# Fitting a nanobody to the helices of an MpsC domain

The site is a stretch of helical surface where greasy leucine, valine and phenylalanine side chains lie among glutamates, lysines and an arginine. A binder must somehow cover the former without stranding the latter away from water. The target is an MpsC domain-containing protein of the Na+-translocating membrane potential-generating system in Bacillales. All structures and binding effects here are computed, not measured, and may be mistaken.

Target sequence: MTRIVHTFNNLVRDVRKKHVGKGPDQITTRFVGSWAVCEMKGNMTSVEKFAIRNDEGKRIVRELRTTFVKEIYKESQIRSEIENVVDAKLITLFCDFDVELDIAVTVYVFDRPLGLDGDT

Starting nanobody: EVQLVESGGGLVQAGGFLRLSCELRGSTSSIYITAWFRQAPGKEREFVAGMFGDVKIFEFVKGRFTISRDNAKSTVYLQMSSLKPEDTAIYFCARTSTVFLFLDPSAYDYWGRGTQVTVSS

Folding the sequences together gives this model.
């Protein structure tokens, strides 16, 4: 159980290191039925922190962060890596980003119960 | 091999319009930003506009430029309007998978040869 959560979080972190230049300060993932709920804190770069000083910058950062999550799981290799960790197919995901609190949440929806219920 | 081919530059009077095109040739990841940079003589390359997914990002142009894409043609467009002499530069198309470093020219993996835009007074 602990190995699966660590592997899941490492994959999530590695994609951010590659495409953002840093990973989040904290990742917390909880498995509930066929869902993985991933909360990330401390995501923003110095460029983003400067950009959110006005409303247009806040909009752009929020859109970029949410679009990034949707785009990375269109890549078959990245999708397959996360699917292999939980031994299930990814059906869809939901995500949002709070620029003021620097919190990202992604809910991954898989095609079957994962058998990982509770905190792992 | 990835290639970026710009077109659409030229000479135009102040207040005029140009549309630059950047055609992507070759295979690439879907996780990338396509951006336009410009470089005036004696100056460093500076970010002008970029596109990641449906997100459009602009710098220094105050709503005078619009960026768009045509996925069927693998092409990104920079529509430039209300052109000013200070817009005179070589315009480069560039691409990076390090999406959140989009302002940094050194983060870009692929560059076109550039297209000259000259705005006369």
């Amino acid at each position: 159980m602990t190995r699966i959560v660590h592997t899941f979080n490492n994959l999530v972190r590695d994609v951010r290191k590659k495409h953002v230049g840093k990973g989040p300060d904290q990742i917390t993932t909880r498995f509930v039925g066929s869902w993985a709920v991933c909360e990330m804190k401390g995501n923003m770069t110095s460029v983003e922190k400067f950009a959110i000083r006005n409303d247009e910058g806040k909009r752009i950062v929020r859109e970029l962060r949410t679009t990034f999550v949707k785009e990375i799981y269109k890549e078959s290799q990245i999708r397959s890596e996360i699917e292999n960790v939980v031994d299930a197919k990814l059906i869809t995901l939901f995500c949002d980003f709070d620029v003021e609190l620097d919190i990202a949440v992604t809910v991954y929806v898989f095609d079957r119960p994962l058998g990982l219920d509770g905190d792992t | 091999e990835v290639q970026l081919v710009e077109s659409g530059g030229g000479l135009v009077q102040a207040g005029g319009f140009l549309r630059l095109s950047c055609e992507l040739r070759g295979s690439t990841s879907s996780i990338y930003i396509t951006a336009w940079f410009r470089q005036a003589p004696g100056k460093e390359r500076e970010f002008v506009a970029g596109m990641f997914g449906d997100v459009k990002i602009f710098e220094f142009v105050k709503g005078r430029f619009t960026i768009s894409r045509d996925n069927a043609k693998s092409t990104v467009y920079l529509q430039m309007s209300s052109l000013k002499p200070e817009d005179t530069a070589i315009y480069f198309c560039a691409r990076t998978s390090t999406v959140f470093l989009f302002l940094d020219p050194s983060a870009y993996d692929y560059w076109g040869r550039g297209t000259q835009v000259t705005v006369s007074s």

Numbering runs sequentially along each chain, not by an antibody scheme. Mutations are always in the nanobody, and each round builds on the parent, the best design so far.

## CDR1 and the aromatic contacts

Round 1 changes Ser29 to Arg in CDR1, Phe52 to Ile in CDR2 and Phe100 to Val in CDR3. Predicted affinity turns out far lower, with no reliable binding geometry. In the parent, Ser29 hydrogen-bonds to target Glu75, and both phenylalanines rest against target Leu64 and Phe68. Shrinking both rings probably uncovers that hydrophobic patch, though the three effects cannot be separated.

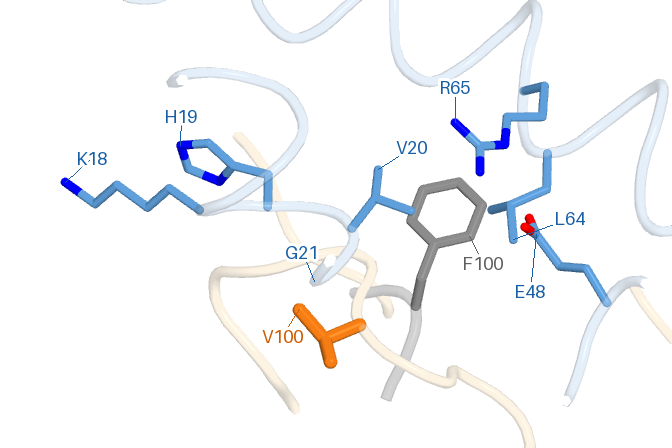
Phe100 to Val near target Val20, Leu64 and Arg65, with the old side chain gray, the new one orange and target residues blue. The close-ups each come from a single predicted structure, whose polar contacts are dashed; the text counts only contacts that most of the models share.

Round 2 takes Ser30 to Met in CDR1 and Leu101 to Gly in CDR3. Against the parent, modelled binding is much weaker, and the placement is uncertain. Methionine lacks the hydroxyl that Ser30 offers target Glu75. Leu101 only grazes target Val20, but glycine could loosen the loop.

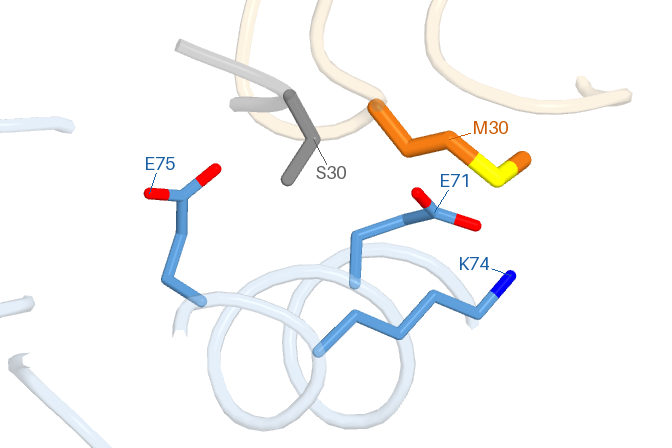
Ser30 to Met, overlaid on the parent's pose, with target Glu71, Lys74 and Glu75.

Round 3 pairs Ser30 to Tyr with Ser97 to Arg in CDR3. Predicted binding suffers. Tyrosine trades the hydrogen bonds to target Glu75 for contact with target Glu71 and Lys74, while arginine loses serine's backbone hydrogen bond to target His19. Small polar residues may simply fit these spots better.

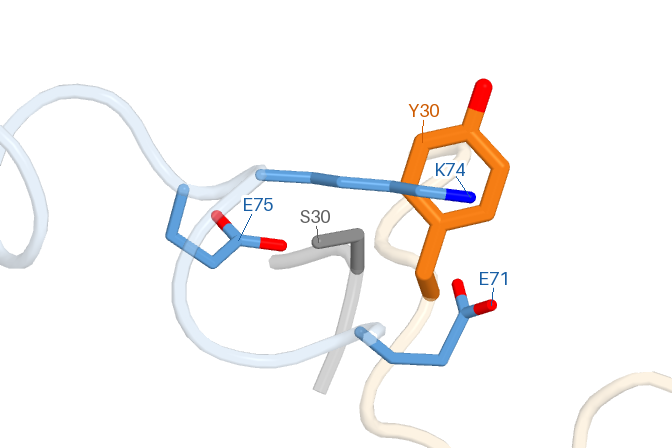
Ser30 to Tyr beside target Glu71, Lys74 and Glu75.

Round 4 changes Thr98 to Leu in CDR3, with essentially no change in computed binding. Threonine skims target Lys18 and His19, and leucine skims only His19, so the extra hydrocarbon apparently finds little to cover. The starting design remains the parent.

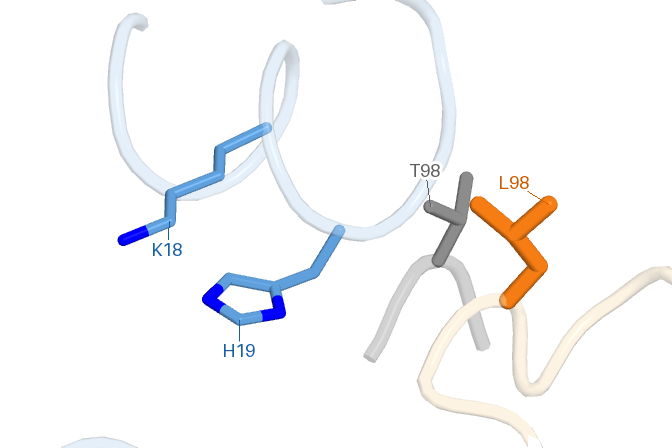
Thr98 to Leu near target Lys18 and His19.

## The CDR2 edge and the CDR3 loop

Round 5 changes Phe58 to Pro in CDR2. This variant's affinity is estimated to be higher, and it becomes the parent. Phenylalanine has no lasting target contact, whereas proline sits against target Ile60. Elsewhere, nanobody Ile31 reaches target Phe68, Phe102 meets target Val47, and Phe100 forms a backbone hydrogen bond to target Thr45. Proline's rigid ring may help seat the whole binding face.

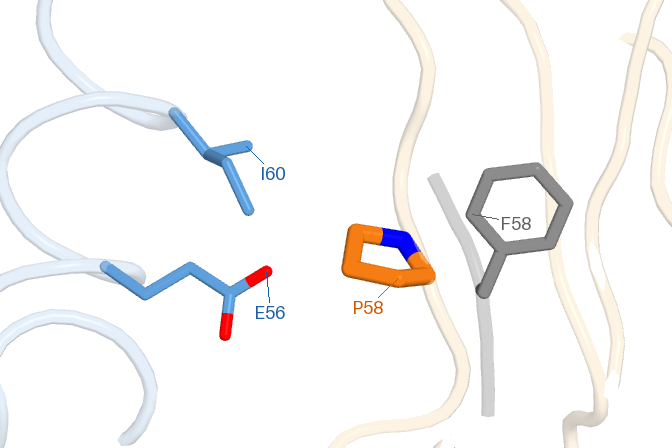
Phe58 to Pro with target Glu56 and Ile60.

Round 6 combines Ser97 to Arg, Phe100 to Leu and Phe102 to Glu, all in CDR3. If tested, it is expected to come out behind the parent. Arginine brings positive charge close to target Lys18, and leucine no longer reaches target Glu48 or Phe68. Glutamate, a poor partner for hydrocarbon, gives up most of Phe102's contact with target Val47 and Leu64. Nanobody Ser30 also lets go of target Glu75.

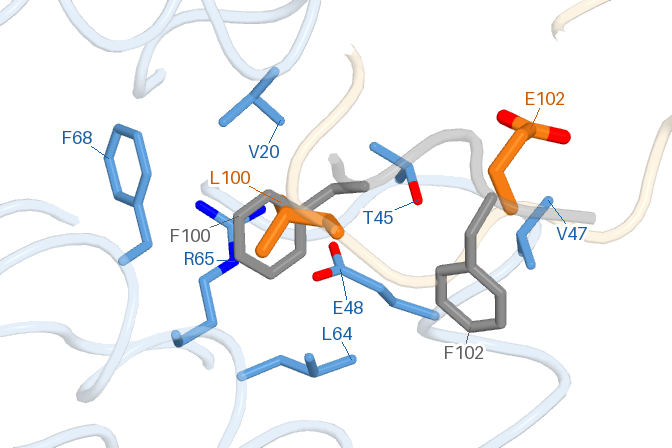
Phe100 to Leu and Phe102 to Glu among target Val20, Val47, Leu64 and Phe68.

Round 7 makes Ser30 to Pro, Ser97 to Arg and Phe102 to Val. Predicted affinity is far lower, and no dependable complex emerges. Proline has neither a hydroxyl nor a backbone NH for target Glu75, and valine offers less surface to target Val47 and Leu64. Arg97 recurs in poorer variants, but never alone.

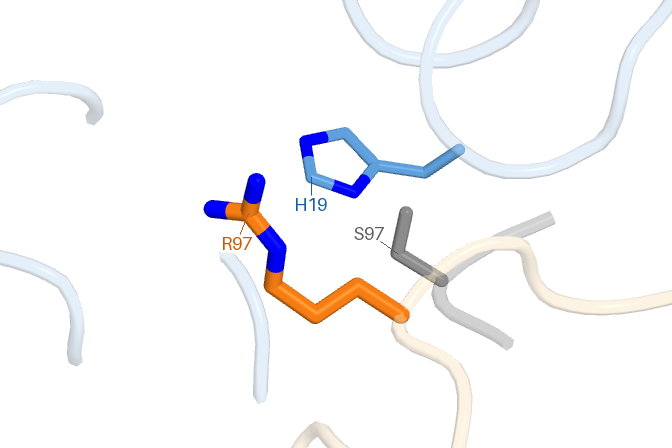
Ser97 to Arg beside target His19.

Round 8 takes Phe100 to Arg and Leu103 to Glu in CDR3. Modelled binding is much weaker than the parent's, with the orientation unresolved. Phe100 normally lies among target Val20, Leu64 and Phe68, and Leu103 against target Val47 and Phe50. Burying charges there would probably cost too much lost hydration.

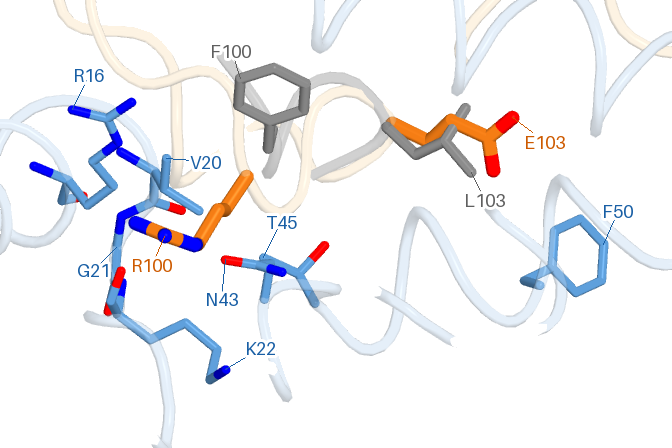
Phe100 to Arg and Leu103 to Glu, overlaid on the parent's pose, with target Val20, Thr45 and Phe50.

Round 9 pairs Ser29 to Gln with Phe102 to Val. Predicted binding suffers badly, leaving no trustworthy pose. Ser29 only brushes target Glu75 in this parent, so the lost ring over target Val47 and Leu64 is the likelier cause, though that is not isolated.

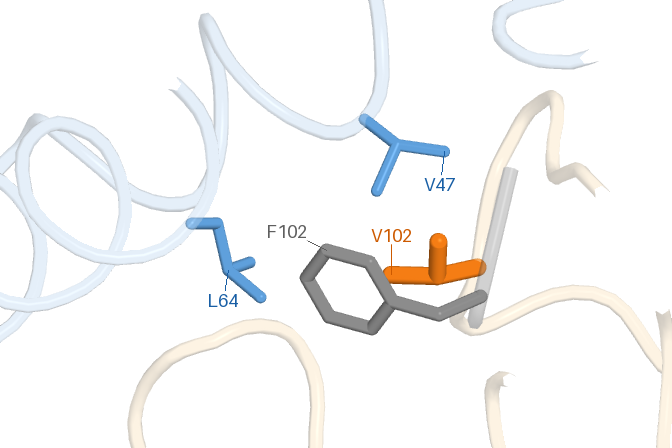
Phe102 to Val, overlaid on the parent's pose, with target Val47 and Leu64.

## Around target Leu64

Round 10 brings Ile33 to Val in CDR1, Val55 to Ile in CDR2 and Thr98 to Leu in CDR3. The computed outcome is an improvement, and all three carry forward. Position 33 stays clear of the target. Ile55 keeps valine's contacts with target Glu63, Leu64 and Thr67, perhaps filling the space better, and Leu98 now settles against target His19. Ser30 loses its hydrogen bonds to target Glu75, so the contacts only partly explain the gain.

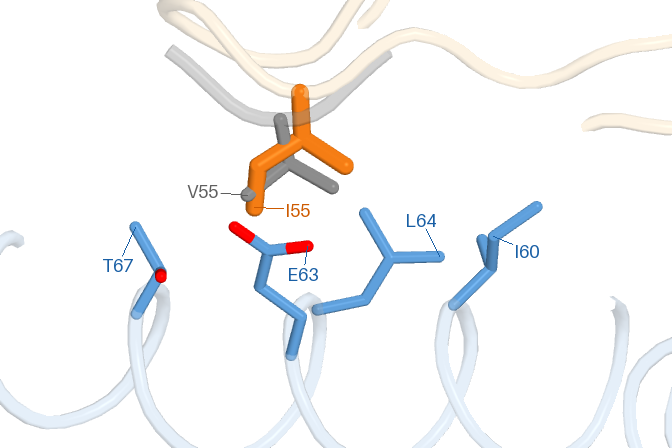
Val55 to Ile against target Glu63, Leu64 and Thr67.

Round 11 changes Gly53 to Ala in CDR2 and Phe102 to Trp in CDR3. Estimated affinity is higher, making this the new parent. Alanine's methyl reaches target Glu71, where glycine made no stable contact. Tryptophan's broader ring keeps target Val47 and Leu64 and adds Glu48 and Ala51. Ser30 also regains its bonds to target Glu75. Either mutation, or both, could be responsible.

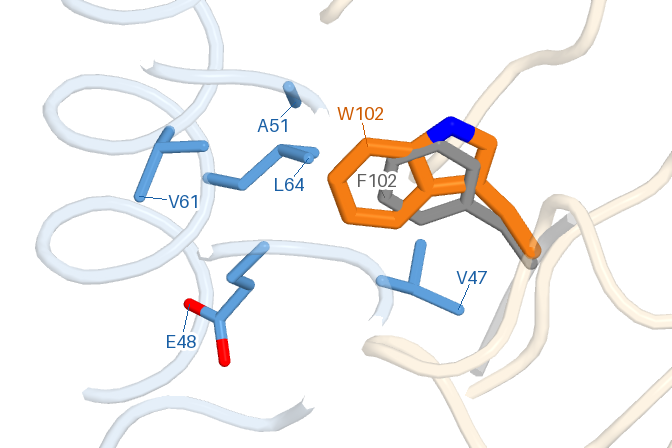
Phe102 to Trp among target Val47, Glu48, Ala51 and Leu64.

Round 12 changes Ile55 to Asn, which should fall behind the parent in predicted binding. Asparagine gains a hydrogen bond to target Thr67 but loses target Glu63, and nanobody framework residue Phe60 slips off target Gly57 and Ile60. The polar bond seems a poor exchange for hydrocarbon beside target Leu64.

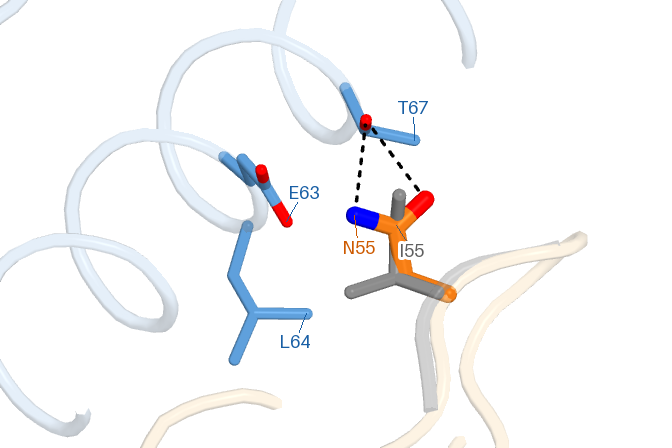
Ile55 to Asn with target Glu63, Leu64 and Thr67.

## The rim of the interface

Round 13 pairs Lys56 to Arg in CDR2 with Leu101 to Ile in CDR3. Predicted affinity turns out lower. Both lysine and arginine merely skim target Ile60. Leucine nestles against target Thr45, while isoleucine only grazes it, perhaps because branching nearer the backbone alters the fit.

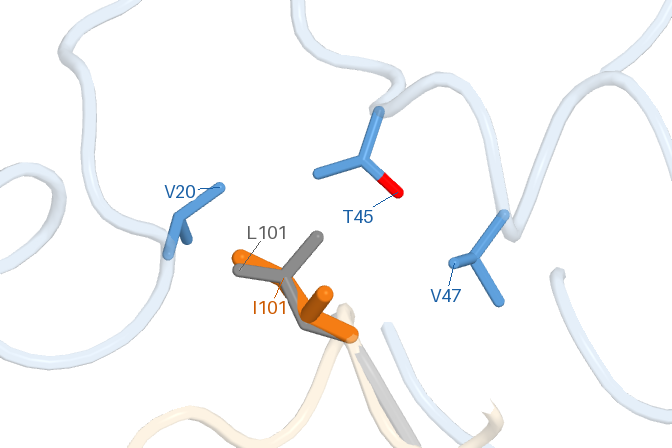
Leu101 to Ile near target Val20, Thr45 and Val47.

Round 14 changes Ile31 to Phe in CDR1, and modelled binding is weaker than the parent's. The ring keeps target His19, Phe68, Glu71 and Ile72 but loses Glu75. Backbone hydrogen bonds from nanobody Ser30 to target Glu75 and from Ser97 to target His19 also vanish, suggesting that the extra bulk displaces nearby loops.

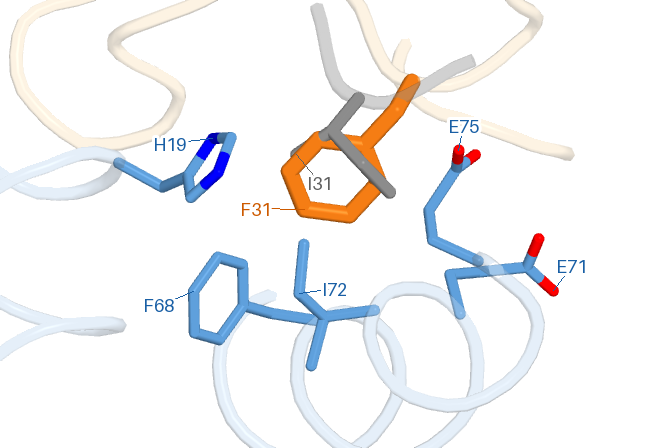
Ile31 to Phe among target His19, Phe68, Ile72 and Glu75.

Round 15 combines Ala53 to Leu with Leu103 to Tyr. Predicted binding suffers heavily, and the complex cannot be placed with confidence. Ala53 already touches target Glu71, and Leu103 meets target Val47 and Phe50, so either enlargement could crowd the surface.

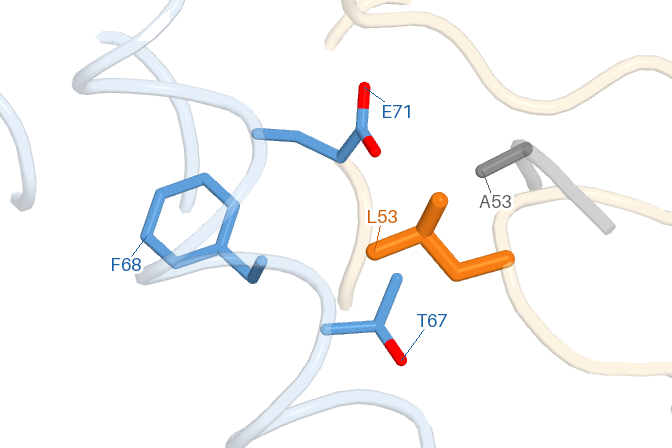
Ala53 to Leu, overlaid on the parent's pose, with target Thr67, Phe68 and Glu71.

Round 16 changes Leu103 to Met, and computed binding is about the same. Methionine, similarly sized and nonpolar, preserves the contacts with target Val47 and Phe50. The parent keeps leucine.

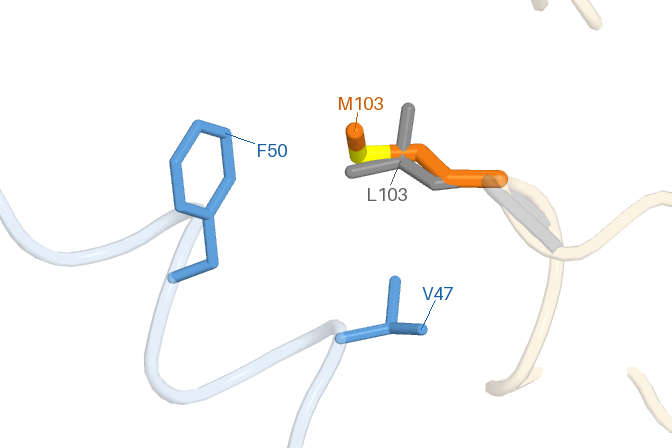
Leu103 to Met against target Val47 and Phe50.

Round 17 makes Ile55 to Arg and Ile57 to Val in CDR2, with Phe100 to Val in CDR3. Affinity is estimated to be far lower. Arginine forms a salt bridge with target Glu63 and a hydrogen bond to target Thr67, but all three positions withdraw from target Leu64. Val100 also loses target Arg65 and Phe68. The new polar bonds apparently cannot repay the lost packing.

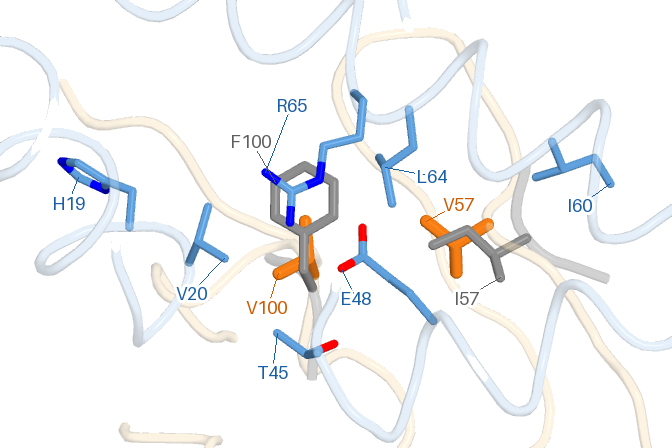
Phe100 to Val and Ile57 to Val with target Val20, Glu48, Ile60 and Leu64.

## What this surface wants

The best design comes from round 11 and is predicted to bind far better than the start. It carries Ile33 to Val, Gly53 to Ala, Val55 to Ile, Phe58 to Pro, Thr98 to Leu and Phe102 to Trp.

Final nanobody: EVQLVESGGGLVQAGGFLRLSCELRGSTSSIYVTAWFRQAPGKEREFVAGMFADIKIPEFVKGRFTISRDNAKSTVYLQMSSLKPEDTAIYFCARTSLVFLWLDPSAYDYWGRGTQVTVSS

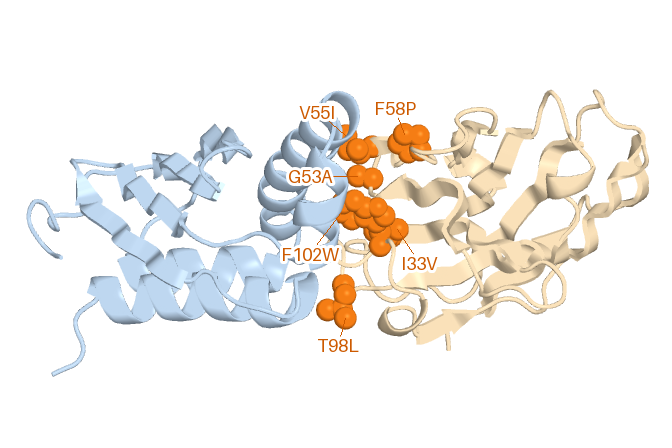
The final complex, with the target pale blue, the nanobody pale orange and the changed side chains as orange spheres.

The predictions favor a hydrophobic cover centered on target Leu64: aromatic rings at nanobody positions 52, 100 and 102, supported by isoleucines at 55 and 57. Around it, they favor Pro58 against target Ile60, Ile31 beside target Phe68, a small residue at 53, leucine at 101, and leucine or methionine at 103 over target Val47 and Phe50. Serines at 30 and 97 suit the hydrogen bonds to target Glu75 and His19.

They argue against shrinking the rings, placing charge over the hydrophobic patch, putting arginine near target Lys18, and adding bulk at 31. Much of this rests on combined mutations, but the modelled trend is consistent: new polar bonds do not make up for uncovering the hydrophobic center.